Nanobody substitutions against a low molecular weight protein tyrosine phosphatase

The target, a betaproteobacterial protein of the low molecular weight protein tyrosine phosphatase family: MPTDLINVLFICGKNRWRSQTAEQMFAGHPDIACASASLSHDVDVAVTGELLEWAELIFVMEPEHKDKLSDRFKDHLRGKRVVCLGILDHYKYMDPALVKLLRIKVPPHLPGGGQVY

The starting nanobody (VHH): QVQLQESGGGLEQAGDSLRLSCAASGLTSSTHYAGWFRQAPGKEREFVAYIILIAGSTYYTNSVKGRFTISRDNAKNTVYLQMNSLKPEDTAVYYCARSRSSIGLRGEEGYDYWGQGTQVTVSS

Backbone model:
């Protein structure tokens, strides 16, 4: 039985509401294993080198998150796909508008390509 | 569905060590977070430690930090709690738990799947 899951990490900057919403939405996806973390240290799950080494595909929410990630973890990002979703910090956990945005923006990057979830 | 089974509980003297195990079975591939909780008689269940299974990062409640170590063996789908320097205050039923999401890992509502618990008793 092949273990063909793609390791996906969703990252927010300050809180984890956008990344935790994405993690929850895609937790049951048959082709990925996913997790979420924040660039802030004041959260339950902060980004670490170990999480980045596990991830094969990384989603960030805003361009500045990509910059901060690169500045702090340069050596852990070599060869990793980092995709910015362009989702601003306007949403709480599982906000229906956020869910709608994630359903549009995430699936094009996942295995099986482009299917709306 | 995920099934969790704790083992390793028992009666110990203060200052001794004990290792708990939590074996997981079923559809575990999406449960990337594991924790230990404990409940003393007449008290609320309280957070002890969690581990991010995919990264190995750990967090501990203050009263066990430096004495307890949560760890994993992903090949065996098993999480451990090594309890050193045991105190009578550690007497409780210990529960392992797993979650599909990283929401609320320090609270019992953050976990989707629970074991039935194993008793740890520490005499002075």
């Amino acid at each position: 039985m092949p273990t063909d899951l793609i390791n996906v990490l969703f990252i927010c900057g300050k809180n984890r509401w956008r990344s935790q919403t994405a993690e929850q939405m895609f937790a049951g996806h048959p082709d990925i294993a996913c997790a979420s973390a924040s660039l802030s240290h004041d959260v339950d799950v902060a980004v670490t080198g170990e999480l980045l080494e596990w991830a094969e595909l990384i989603f960030v929410m805003e361009p500045e998150h990509k910059d901060k990630l690169s500045d702090r973890f340069k050596d852990h990002l070599r060869g990793k796909r980092v995709v910015c979703l362009g989702i601003l910090d306007h949403y709480k956990y599982m906000d229906p508008a956020l869910v709608k945005l994630l359903r549009i923006k995430v699936p094009p990057h996942l295995p099986g390509g482009g299917q709306v979830y | 569905q995920v099934q969790l089974q704790e083992s390793g509980g028992g009666l110990e003297q203060a200052g001794d060590s004990l290792r708990l195990s939590c074996a997981a079975s079923g559809l575990t591939s999406s449960t990337h977070y594991a924790g230990w909780f404990r409940q003393a008689p007449g008290k609320e269940r309280e957070f002890v430690a969690y581990i991010i299974l995919i990264a190995g990062s750990t967090y501990y409640t203050n009263s066990v930090k430096g004495r307890f170590t949560i760890s994993r063996d992903n090949a065996k789908n098993t999480v451990y709690l090594q309890m050193n320097s045991l105190k009578p205050e550690d007497t409780a039923v210990y529960y392992c738990a797993r979650s599909r999401s990283s929401i609320g890992l320090r609270g019992e509502e953050g976990y989707d799947y629970w074991g039935q618990g194993t008793q740890v008793t520490v005499s002075s």

Residues are numbered sequentially along each chain, not by an antibody scheme. All structures and outcomes here are computed: a prediction, not an assay, decides each ranking.

The site spans helices, strands and loops. In the starting binder's CDR1, His32 and Tyr33 hydrogen bond to the target backbone at Cys34 and Ser36 respectively, and Tyr33 also bonds to target Glu23. In CDR2, Ile52, Ile54 and Ala55 lie against a largely hydrophobic patch formed by target Val45, Glu50, Leu51 and Trp54. In CDR3, Ser102 hydrogen bonds to target Arg16, Gln20, Glu23 and Ser36, while Ile103 rests on target Gln20 and Tyr93. Binder Tyr50 and Arg106 engage target Asp44. Every substitution is in the binder and is judged against the incumbent, the best design so far.

1. Ile52 to Met ranks better than the starting design and becomes the incumbent. The branched isoleucine in CDR2 lies against target Val45, whereas the longer, more flexible methionine reaches target Leu51. The pose shifts: binder His32 gains target Trp54 and binder Ser101 gains target Glu23 and Gln24, while hydrogen bonds from binder Tyr50 to target Asp44 and from the binder Ser102 backbone to target Arg16 disappear. The benefit may come from this resettling as much as from the methionine's own contact.

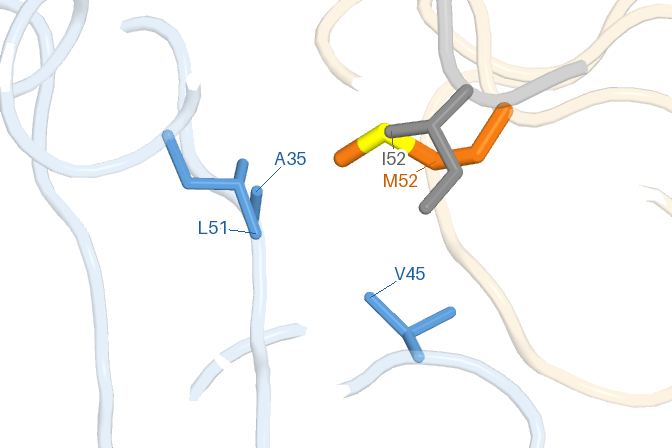
Ile52 to Met beside target Ala35, Val45 and Leu51, with the old side chain in gray, the new one in orange and target residues in blue. Dashes in these pictures mark polar contacts in a single prediction; the discussion ignores those that don't recur across predictions.

2. Ser29 to His with Ser102 to Thr is strongly disfavored by the calculation. In the incumbent, Ser29 only grazes target Leu5 and Ala33, while Ser102 hydrogen bonds to target Arg16, Gln20 and Glu23. The variant cannot be placed reliably. Threonine keeps a hydroxyl, but its extra methyl may crowd that polar cluster, although either substitution could be responsible.

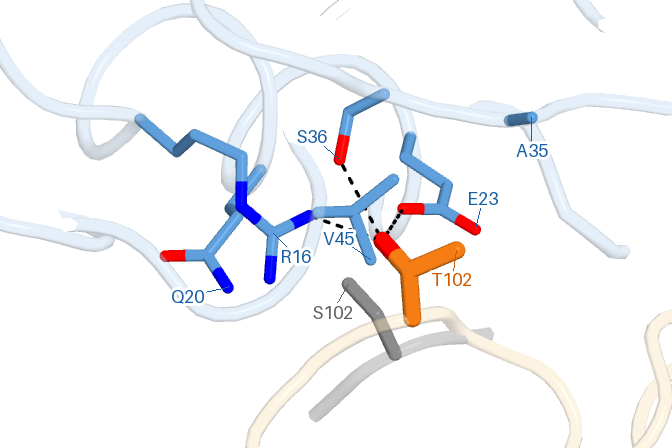
Ser102 to Thr among target Arg16, Gln20, Glu23 and Ser36.

3. Tyr33 to Pro with Ser101 to Asn ranks far worse. The incumbent's Tyr33 both leans on and hydrogen bonds to target Glu23, and its Ser101 touches that glutamate and bonds to target Gln24. No dependable pose emerges for the variant. Proline removes the ring and hydroxyl and constrains the backbone, a plausible cost that cannot be separated from the effect of the asparagine.

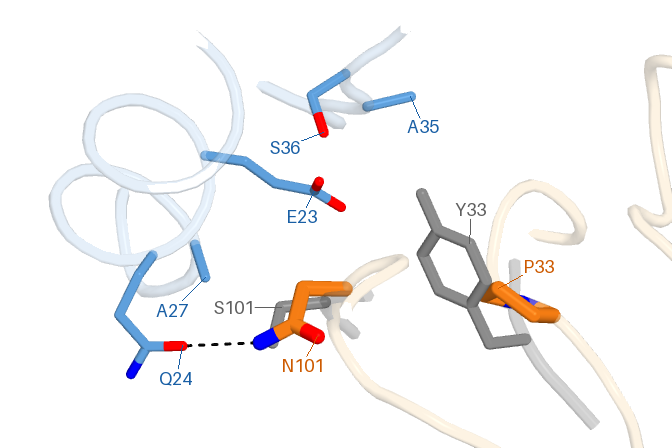
Tyr33 to Pro and Ser101 to Asn near target Glu23, Gln24 and Ser36.

4. Ser29 to Asn with Ser30 to Asp outperforms the incumbent in silico, and both are carried forward. In CDR1, Asn29 now sits against target Leu5, which the serine only brushes. Asp30 keeps its predecessor's contact with target Ala33 and adds Leu5. The somewhat larger side chains may cover this edge of the site more fully, but neither can be credited alone.

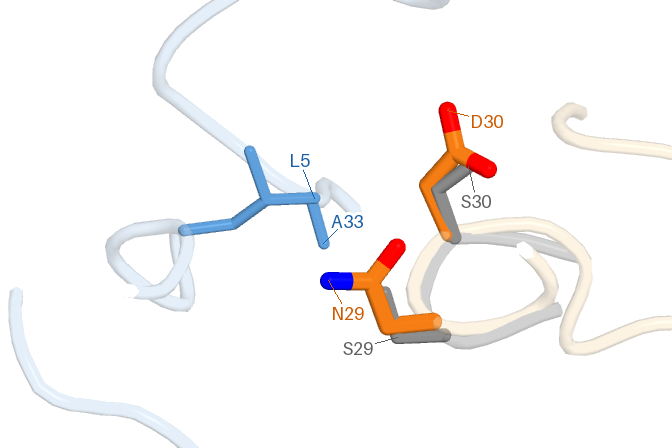
Ser29 to Asn and Ser30 to Asp beside target Leu5 and Ala33.

5. Arg100 to Glu with Ser102 to Asn underperforms by a wide margin in silico. In the incumbent's CDR3, Arg100 skims target Glu23, Ala27, Gly28 and Cys34, while Ser102 bonds to target Arg16, Gln20, Glu23 and Ser36. The variant's placement is uncertain. A negative charge near target Glu23 could be repelled, and an amide may not fit where the small hydroxyl does.

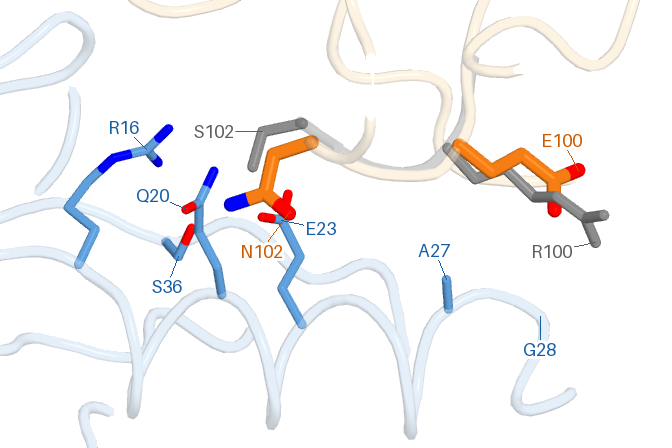
Arg100 to Glu and Ser102 to Asn, laid onto the earlier design's pose, with target Arg16, Gln20, Glu23 and Ala27.

6. Met52 to Leu with Arg100 to Leu ranks far below the incumbent. Met52 contacts target Leu51 and Arg100 has only glancing contacts, but the variant yields no trustworthy pose to compare. Leucine keeps position 52 hydrophobic, so the contacts do not readily explain a loss this large.

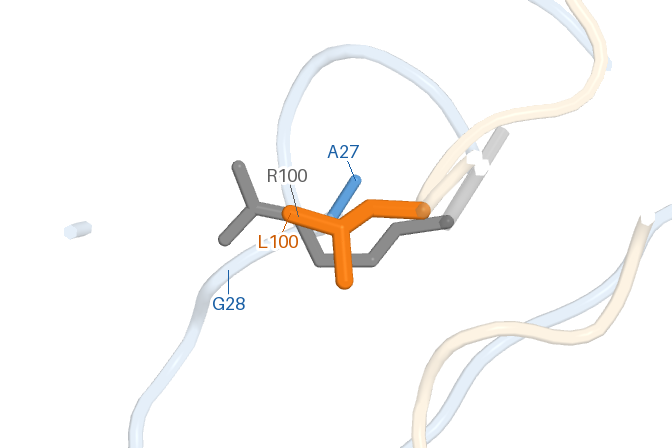
Arg100 to Leu, laid onto the earlier design's pose, near target Ala27 and Gly28.

7. Ser102 to Gln, made alone, is heavily disfavored by the calculation. The serine hydrogen bonds to target Arg16, Gln20, Glu23 and Ser36, and with glutamine the binder has no well-defined placement. Glutamine can also donate and accept hydrogen bonds, which suggests that polarity is not enough here: the polar group probably has to sit close to the backbone.

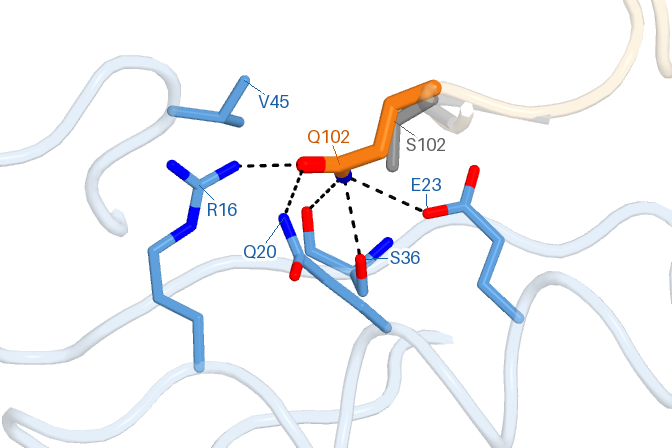
Ser102 to Gln among target Arg16, Gln20, Glu23, Ser36 and Val45.

8. With Met52 to Asn and Ser101 to Tyr, the design ranks much worse. The incumbent uses these positions to touch target Leu51 and to hydrogen bond to target Gln24, respectively, and the variant has no reliable pose. A polar amide may suit the hydrophobic patch poorly, the tyrosine may be too long to reproduce the serine's bond, or both.

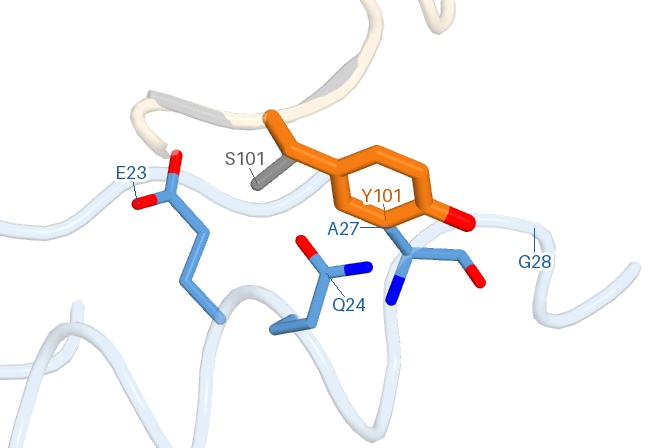
Ser101 to Tyr, laid onto the earlier design's pose, with target Glu23, Gln24, Ala27 and Gly28.

9. Asp30 to Ser with Ile103 to Val is favored by the calculation, giving a new incumbent that retains Asn29. The restored Ser30 gives up target Leu5 but stays against target Ala33, so the aspartate's extra contact appears dispensable. In CDR3, Val103 meets target Gln20, Gln24 and Tyr93 just as isoleucine does, with one carbon fewer. The contacts do not show why the pair helps.

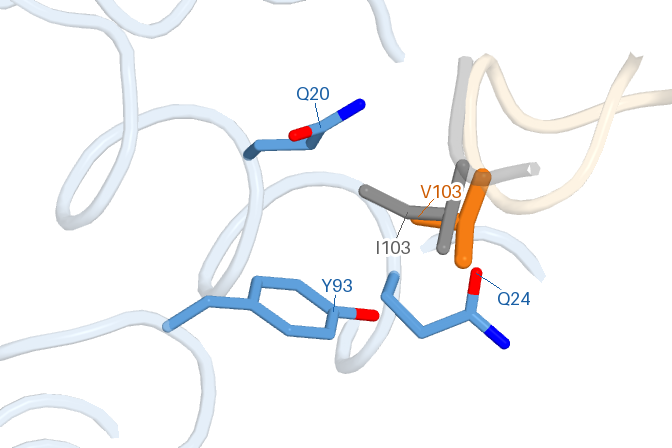
Ile103 to Val beside target Gln20, Gln24 and Tyr93.

10. Ala55 to Phe underperforms severely in silico. The alanine in CDR2 lies just within reach of target Thr48, Glu50 and Leu51, and the phenylalanine variant cannot be positioned with confidence. Light contact need not mean spare room, and the likely reading is that an aromatic ring does not fit here.

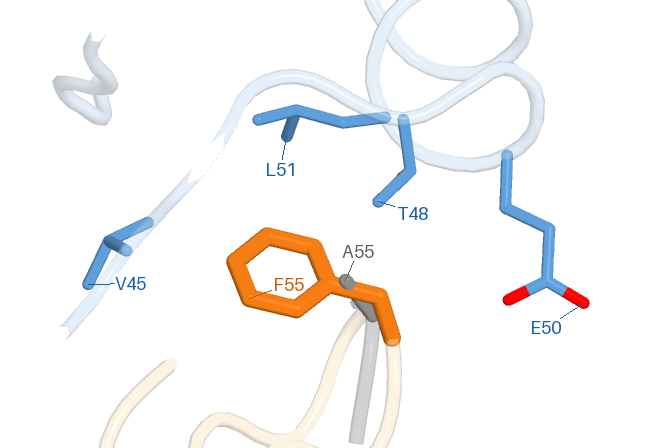
Ala55 to Phe near target Val45, Thr48, Glu50 and Leu51.

11. Ser102 to Tyr ranks far worse. The incumbent's hydrogen bonds to target Arg16, Gln20 and Glu23 give way to an uncertain pose. Tyrosine has a hydroxyl, but carries it at the far end of a bulky ring. Together with the glutamine result, this points to a tight size limit.

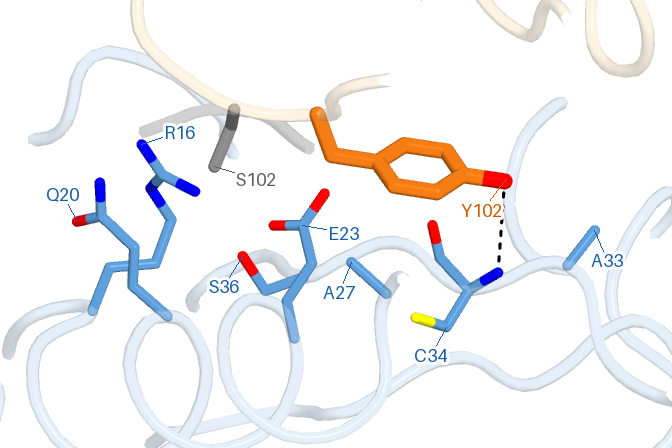
Ser102 to Tyr among target Arg16, Gln20, Glu23, Cys34 and Ser36.

12. Tyr33 to Lys with Ser101 to Tyr is sharply disfavored by the calculation. The original residues hydrogen bond to target Glu23 and Gln24 respectively, and no convincing complex is predicted after the change. Lysine could in principle pair with the glutamate, but lacks the ring that rests against it. Tyr101 also appears in trial 8, making it a suspect, though neither trial isolates it.

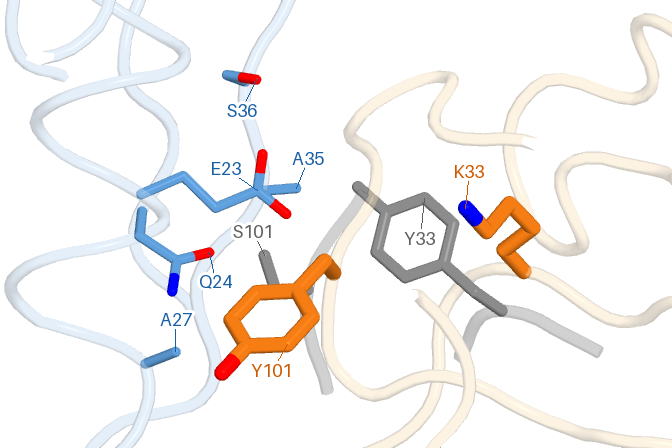
Tyr33 to Lys and Ser101 to Tyr near target Glu23, Gln24 and Ser36.

13. Ala55 to Gly with Ser57 to Asn ranks better, and both join the incumbent. Two marginal CDR2 contacts become hydrogen bonds: the Gly55 backbone bonds to target Glu50, and Asn57 reaches the backbone of target Asp44. Binder framework residue Arg72 also gains a salt bridge to target Glu50. Binder Met52 moves from target Leu51 to Val45, binder His32 moves from target Ala33 to Ala35, and binder Tyr33 loses its packing against target Glu23 but keeps the hydrogen bond. Removing the methyl may let the loop settle closer while asparagine adds reach, but their shares are unknown.

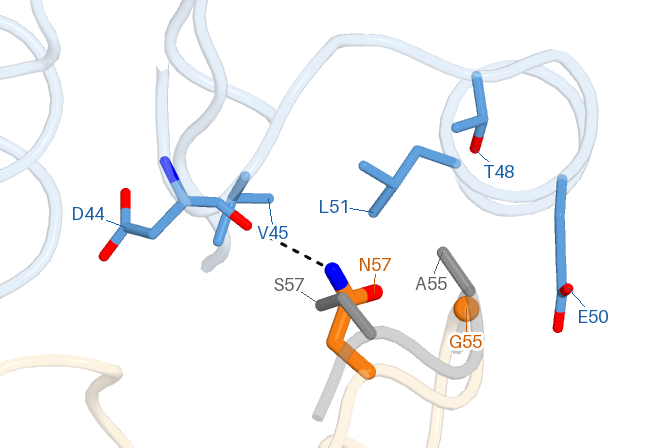
Ala55 to Gly and Ser57 to Asn beside target Asp44, Val45, Glu50 and Leu51.

14. Ser99 to Gly greatly underperforms the incumbent in silico. Neither residue at this CDR3 position makes a lasting target contact, yet the interface changes elsewhere. Binder Asn29 gains target Leu5, and binder Asn29 and Ser30 bond to the target backbone at Ile32 and Cys34. Meanwhile binder Ser30, His32 and Asn57 lose their respective contacts with target Ala33, Trp54 and Asp44. The effect seems indirect, perhaps because glycine loosens CDR3.

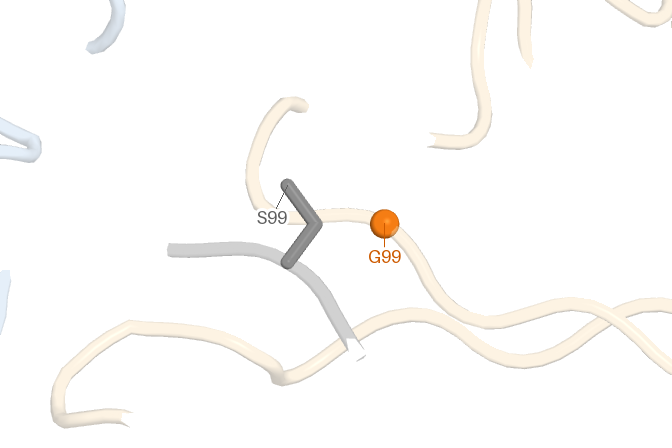
Ser99 to Gly, with no target residue close enough to be drawn.

15. Ala34 to Thr with Ile54 to Val ranks much worse. Position 34 has no steady target contact in either form, and Val54 still meets target Leu51 and Trp54. Elsewhere, binder Ser30, His32 and Gly55 lose their respective contacts with target Ala33, Ala35 and Glu50, while binder Asn29, Met52 and Ser102 gain target Leu5, Leu51 and Ser36. This exchange does not clearly explain the drop. Threonine may disturb the nanobody's own packing, or valine may fill the patch less well.

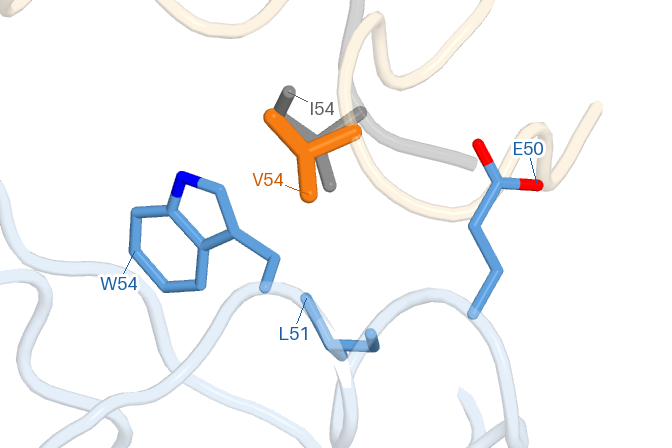
Ile54 to Val beside target Glu50, Leu51 and Trp54.

16. Ile54 to Glu with Ser101 to Leu is strongly disfavored by the calculation. The incumbent's Ile54 nestles against target Leu51 and Trp54, and its Ser101 bonds to target Gln24, while the variant has no dependable placement. Both substitutions plausibly cost something: glutamate brings charge to a hydrophobic patch beside target Glu50, and leucine's side chain cannot hydrogen bond.

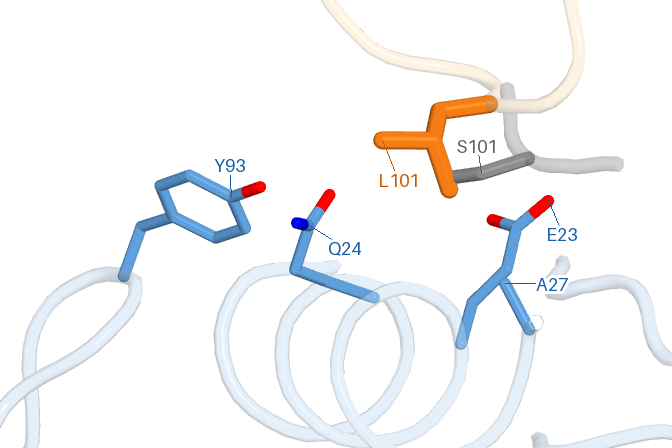
Ser101 to Leu near target Glu23, Gln24, Ala27 and Tyr93.

The best design overall is the incumbent from trial 13: QVQLQESGGGLEQAGDSLRLSCAASGLTNSTHYAGWFRQAPGKEREFVAYIMLIGGNTYYTNSVKGRFTISRDNAKNTVYLQMNSLKPEDTAVYYCARSRSSVGLRGEEGYDYWGQGTQVTVSS

It carries Ser29 to Asn, Ile52 to Met, Ala55 to Gly, Ser57 to Asn and Ile103 to Val. It ranks far better than the start, and its interface is predicted with moderate confidence.

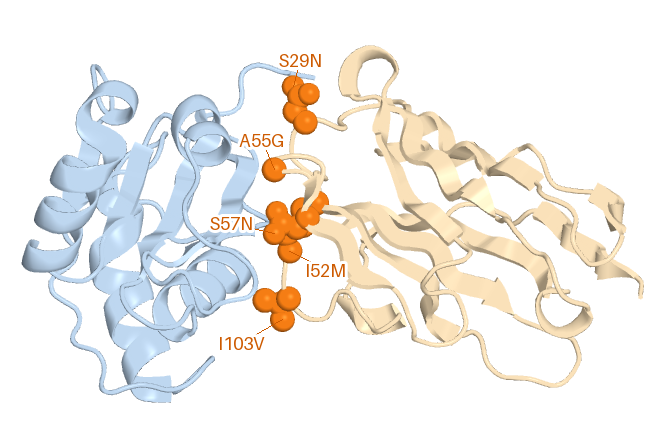
The final complex, with the target in pale blue, the binder in pale orange and side chains that differ from the start as orange spheres.

Against the target's polar cluster of Arg16, Gln20, Glu23 and Gln24, the predictions favor compact CDR3 side chains. Binder Ser102 has the clearest support, since glutamine and tyrosine each rank far worse alone. The best design also keeps Ser101 and Tyr33 for hydrogen bonds and Val103 and Arg100 for packing, although those positions change only in paired substitutions. Binder His32, never varied, bridges the target's Cys34 backbone and Trp54.

Against target Val45, Leu51 and Trp54, the predictions favor hydrophobic Met52 and Ile54 in the binder. Beside them, the favored pairing of Gly55 and Asn57 supplies hydrogen bonds to target Glu50 and Asp44, supported by a salt bridge from binder Arg72.

The calculation argues most directly against bulk at binder positions 55 and 102, and against glycine at 99 despite its lack of steady contact. On the weaker evidence of paired substitutions, it also discourages enlarging Ser101, replacing Tyr33 or Arg100, and putting polar or charged side chains at 52 and 54.